The binder covers a face of the Streptomyces killer toxin-like beta/gamma crystallin domain-containing protein, from Pseudonocardiaceae, formed by an exposed strand edge, neighbouring aromatic side chains and part of the N-terminal loop. All structures here are computed, and every statement about binding is a prediction from a modelled interface.

Target: MRKTNSGRMARAAGVVGALGVALTLTTTGMAQAATPGHLTICNHQGSSVTVKFPGRGGLSYSPGMGPTCTTFNSAGQGNERIDVFAGGRFLGSSIYNGQRGTEVHVVPGPSFYVS

Starting minibinder, 74 residues: MKKYLAEYAEKDKETGYDIYDFYEVDGSKRKLVAEGTLLSPNELEVVFEDGATIRFNIKSMKDAERLMEIQAPQ

At the outset, binder Thr53 and Arg55 in strand 5 pair backbone to backbone with target Ser62 and Ser60. Between them, Ile54 rests against target Tyr61 and Phe72. Each design is compared with the parent, the best sequence so far.

The first design combines E14L and P73Q. Binder Glu14, in a loop, touches target Met1, and Pro73, in the helix, lies against Phe72. My guess from the model is that the pair strengthens binding, and it becomes the parent. Leu14 has no lasting contact, while Gln73 hydrogen-bonds through its backbone to target Asn73 in a shifted pose. Replacing proline frees a backbone NH, which may help, though the substitutions are not tested separately.

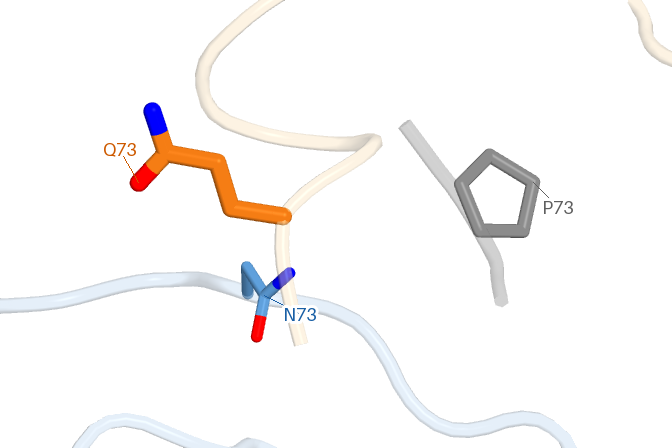
P73Q near target Asn73, with the old binder overlaid on the new pose, the old side chain gray, the new one orange and target residues blue. Here and below, any dashes link polar atoms that lie close in one sampled model; only those that persist from model to model count as bonds in the text.

Next come A52R and Q71L. Binder Ala52 in strand 5 touches target Phe72; the helix residue Gln71 lies against Asn73 and hydrogen-bonds to its backbone. These mutations compromise predicted affinity, and the parent stays. The binder sits differently, with Arg52 making no persistent contact and Leu71 meeting target Tyr113. Either the bulky arginine or the missing amide could be responsible.

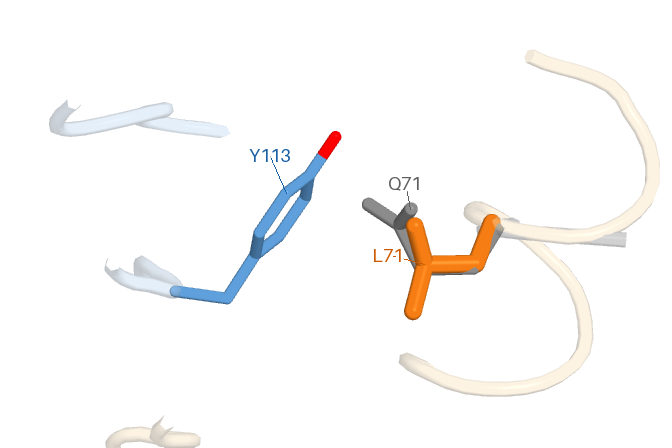
Q71L with target Tyr113, the old binder overlaid on the new pose.

E10P replaces a strand 1 glutamate salt-bridged to target Arg8, and Q71G removes the side chain beside Asn73. Together they make modelled binding weaker. Pro10 loses the bridge and Gly71 only grazes the target, although the binder's tail finds new contacts. Proline suits strands poorly and glycine loosens helices, so both may contribute.

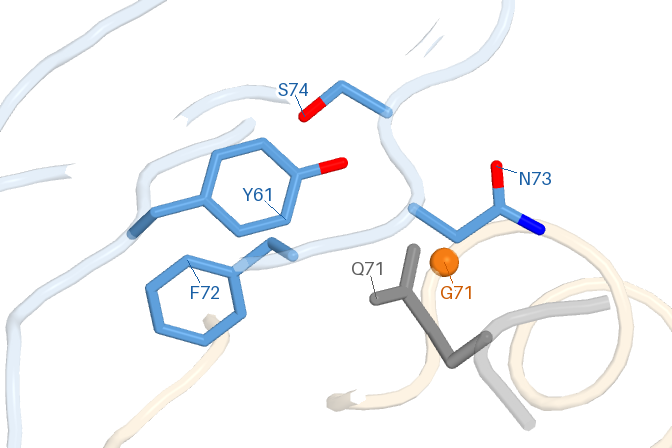
Q71G with target Tyr61, Phe72 and Asn73.

D63E lengthens a helix residue with no regular target contact, while Q71V changes the partner of Asn73. After these substitutions, predicted affinity is much lower. Glu63 remains uninvolved, and Val71 just brushes target Tyr61 and Asn73. I suspect the valine, which is short and has no side-chain hydrogen-bonding group.

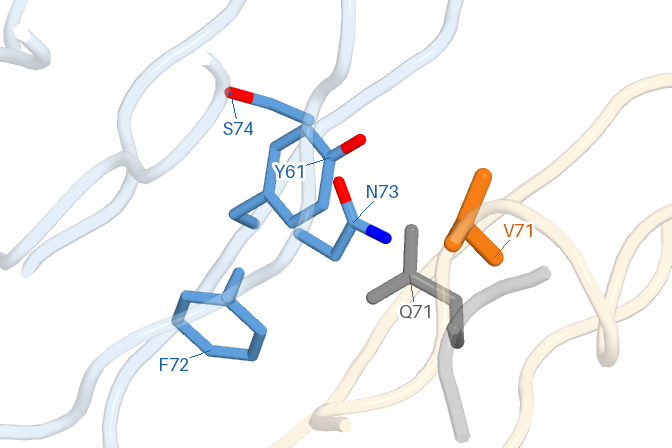
Q71V with target Tyr61, Phe72 and Asn73.

F48D changes a strand 4 phenylalanine that only skims target Met9. The model suggests that it greatly strengthens binding, and it joins the parent. Asp48 nestles against target Gly17, Ala18 and Leu19, hydrogen-bonding to the backbone of the latter two. Binder Val33 now meets Ala18, and Val46 meets Leu19. The carboxylate plausibly holds this loop by its NH groups, bringing its nonpolar side chains against the binder.

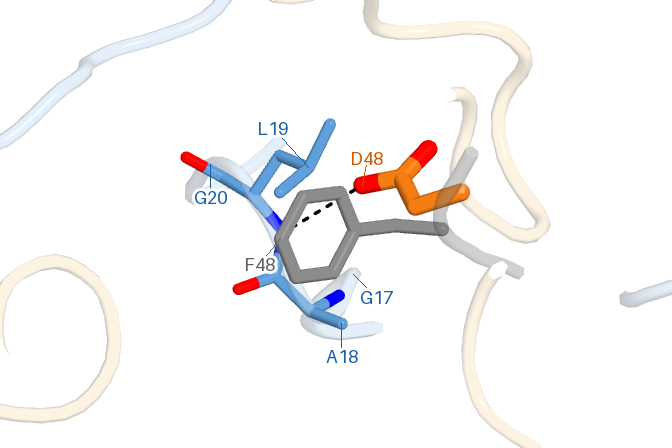
F48D with target Gly17, Ala18, Leu19 and Gly20.

D21W replaces the strand 2 aspartate that forms a salt bridge with target Arg8. The mutation compromises computed affinity and is dropped. Trp21 makes only glancing contact with Ser6 and Arg8, and several new contacts with Ala18 and Leu19 disappear. A large neutral ring seems a poor exchange for a complementary charge.

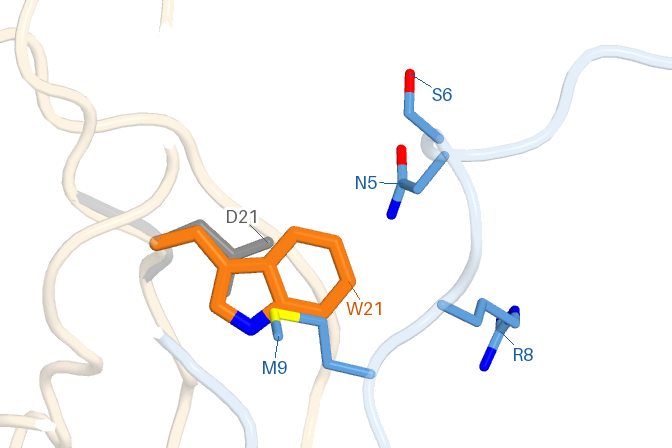
D21W with target Ser6, Arg8 and Met9, the old binder overlaid on the new pose.

Q71L now appears alone. In this parent, Gln71 touches target Leu19 as well as Asn73, whose backbone it still hydrogen-bonds. The substitution makes predicted binding far weaker. Leu71 has no stable partner, and Asp48 loses its hydrogen bonds to the loop. Glutamine may help hold the helix and the target loop in place together.

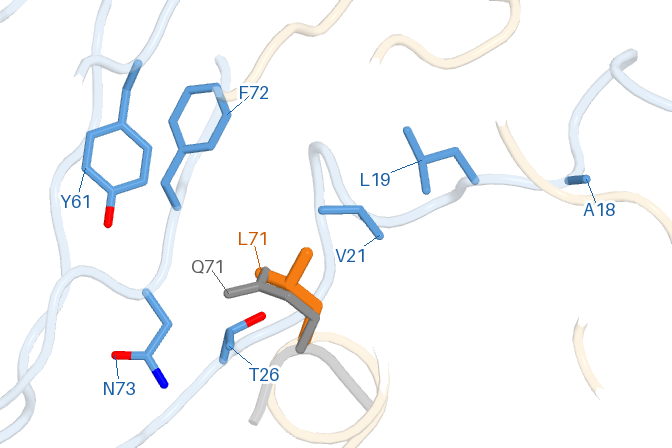
Q71L with target Leu19, Phe72 and Asn73.

K29E reverses a strand 3 charge that has no sustained target contact, and Q71L again replaces the residue touching Leu19 and Asn73. With both, expected affinity is much lower. Glu29 finds no partner, Leu71 only grazes the target, and binder Asp50 loses its backbone bond to Met65. The leucine alone could account for the decline.

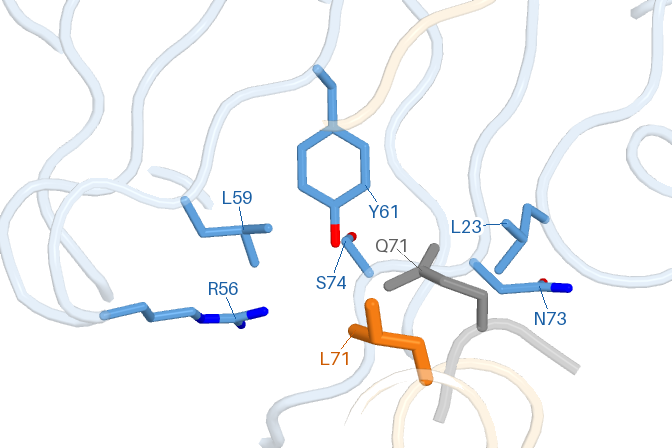
Q71L with target Leu23, Tyr61 and Asn73, the old binder overlaid on the new pose.

E49R changes a loop glutamate that touches target Met9 and forms a salt bridge with Arg11. It comes with I54L, at the residue contacting Leu19, Tyr61 and Phe72. My reading of the model is that the pair sharply weakens binding. Arg49 keeps only Met9, and Leu54 keeps the aromatics but loses Leu19. Charge repulsion and altered branching are both plausible causes.

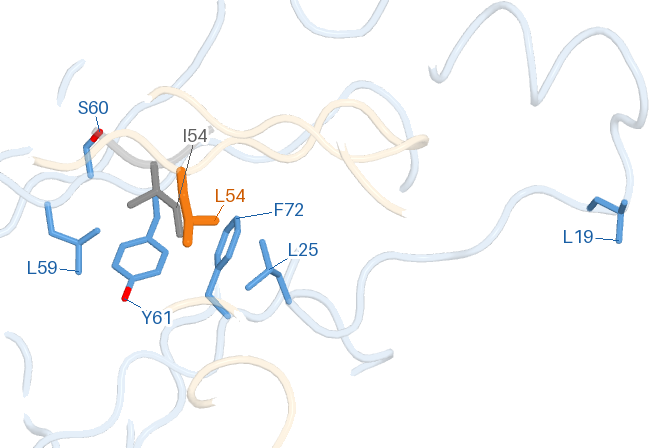
I54L with target Leu19, Tyr61 and Phe72.

E45Y alters a strand 4 residue without a consistent target contact, and A52I enlarges the alanine against Phe72. These mutations severely compromise predicted affinity. No reliable bound arrangement emerges, so new contacts cannot be read. Isoleucine might crowd the paired strands, but the tyrosine cannot be excluded.

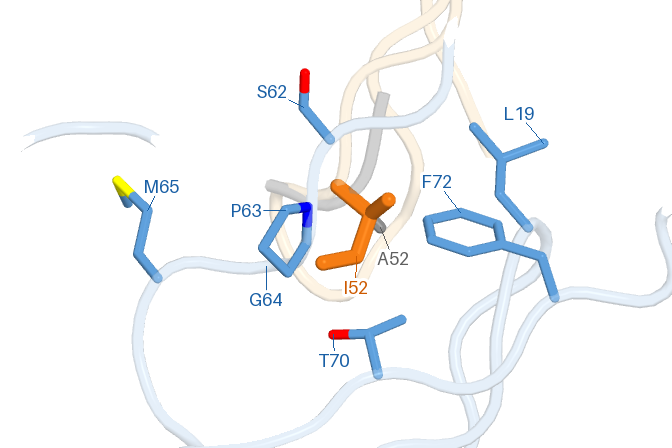
A52I with target Ser62, Gly64 and Phe72, the variant overlaid on the parent's pose.

R55Y changes the strand 5 residue whose backbone pairs with target Ser60. It makes modelled binding far weaker, leaving the binder's placement uncertain. Tyrosine could in principle form the same backbone bond, so the contacts do not explain this.

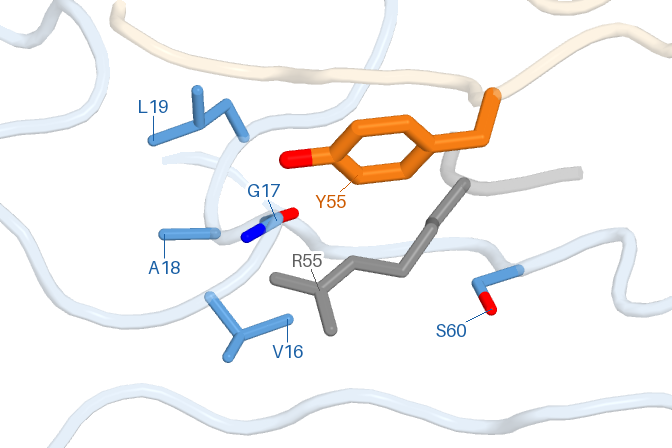
R55Y with target Ala18, Leu19 and Ser60.

K31R replaces a strand 3 lysine near the like-charged target Arg11, and D50N replaces the loop residue backbone-bonded to Met65. Afterwards, predicted affinity is about the same, and the parent is retained. Arg31 hydrogen-bonds to the backbone of target Ala22, and Asp48 to Thr26, while the Met65 bond and some Ala18 and Leu19 contacts go. Gains and losses may cancel.

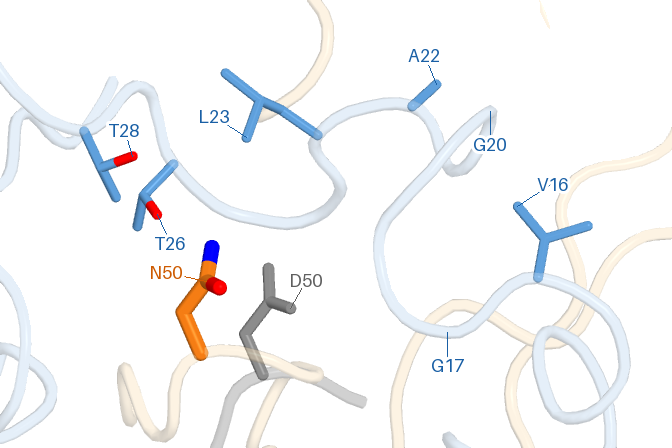
D50N with target Leu23, Thr26 and Thr28.

D48F reverses the substitution that engages target Gly17 to Leu19, and D50G changes the backbone partner of Met65. My guess from the model is that they leave binding roughly unchanged, so neither is kept. Both new residues touch the target only lightly, and Leu19 packing is lost. The contacts do not explain this tolerance; the benefit of Asp48 may depend on its neighbours.

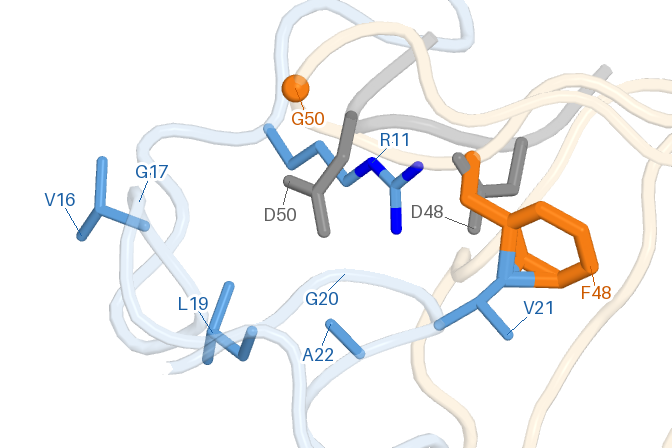
D48F and D50G with target Gly17, Leu19 and Gly20.

Y17K changes a strand 2 residue with no steady partner, and Q74M changes the terminal residue, which touches target Val21. The mutations boost predicted affinity and are carried forward. Lys17 stays out of the interface, but Met74 spreads across target Gly20, Val21, His38, Thr71, Phe72 and Asn73. Its flexible nonpolar chain is the likelier contributor, though it is not isolated. Binder Glu49 meanwhile lets go of Arg11.

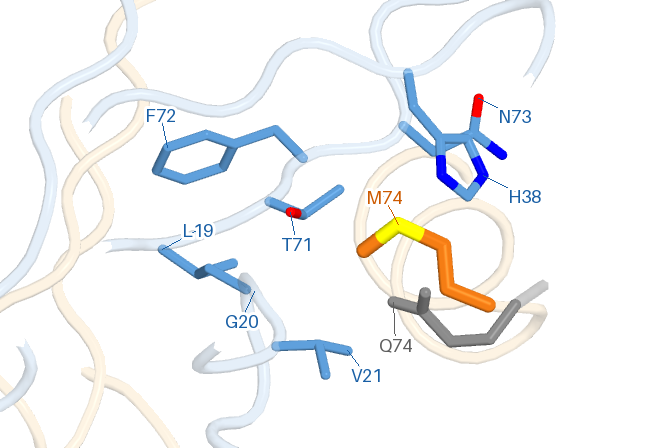
Q74M with target Val21, His38, Phe72 and Asn73.

Q71M swaps the glutamine against target Leu19 and Asn73 for a side chain of similar length. It makes computed binding much weaker. Met71 has a hydrogen bond to Asn73 through its own backbone, but the packing is lost. Length alone seems insufficient, which points to the amide.

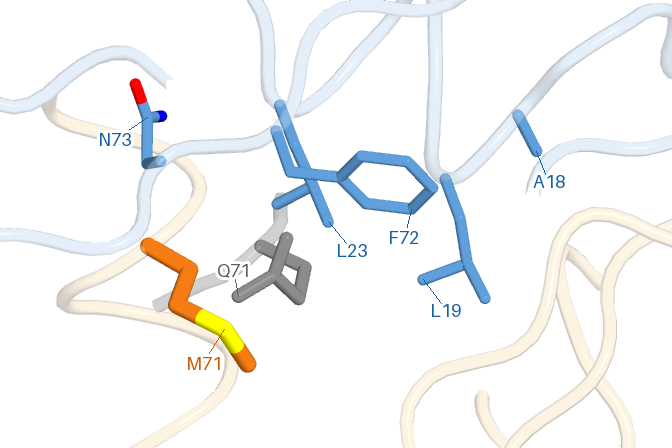
Q71M with target Leu19, Phe72 and Asn73.

I54M and R55Y alter adjacent strand 5 residues, one against target Leu19, Tyr61 and Phe72, the other paired with Ser60. After them, predicted affinity is far lower, with no dependable pose. R55Y did this alone in an earlier parent, so little can be inferred about methionine.

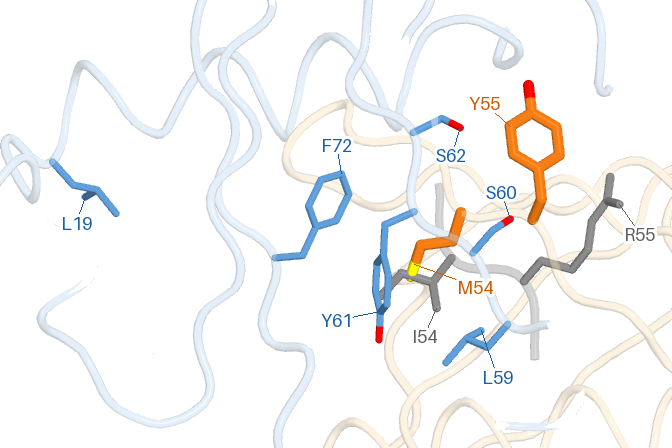
I54M and R55Y with target Ser60, Tyr61 and Phe72.

E10Y replaces a glutamate now salt-bridged to target Arg2, and I19L changes a strand 2 residue that brushes the same arginine. I expect from the model that binding is essentially unchanged, and the parent stands. Tyr10 hydrogen-bonds to the Arg2 backbone, perhaps offsetting the lost bridge, while binder Leu19 makes no lasting contact.

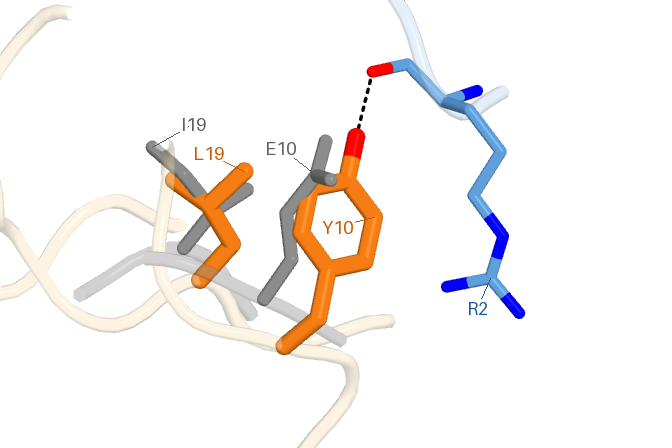
E10Y and I19L with target Arg2.

A52N puts an amide on the residue touching target Phe72. The mutation spares predicted affinity but is not adopted. Asn52 keeps that contact and hydrogen-bonds to the backbone of Gly64, while Asp48 loses its packing against Ala18. A modest polar side chain apparently fits without a net gain.

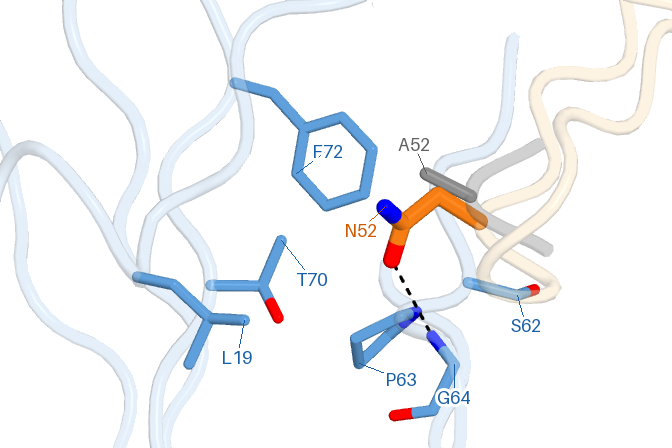
A52N with target Gly64 and Phe72.

The best design overall carries E14L, Y17K, F48D, P73Q and Q74M. It is predicted to bind far better than the start, with a confidently modelled interface.

Final sequence: MKKYLAEYAEKDKLTGKDIYDFYEVDGSKRKLVAEGTLLSPNELEVVDEDGATIRFNIKSMKDAERLMEIQAQM

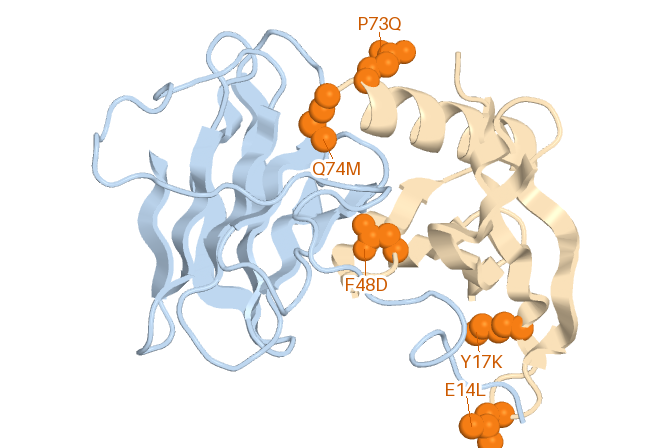
The final complex, with the target pale blue, the binder pale orange and side chains that differ from the start as orange spheres.

The predictions favor a binder that pairs Thr53 and Arg55 with the target's Ser62 and Ser60 edge and sets nonpolar Ile54 against Leu19, Tyr61 and Phe72. They favor aspartate at 48 for the backbone of the target's Ala18–Leu19 loop, with valines at 33 and 46 for its side chains, although phenylalanine at 48 is tolerated alongside Gly50. Position 71 prefers glutamine beside target Asn73, position 21 an acid facing Arg2 and Arg8, and position 74 probably a flexible hydrophobic residue. They argue against nonpolar replacements at 71, tryptophan at 21 and tyrosine at 55 and, less certainly because these come only in pairs, against bulky residues at 52 and a positive charge at 49.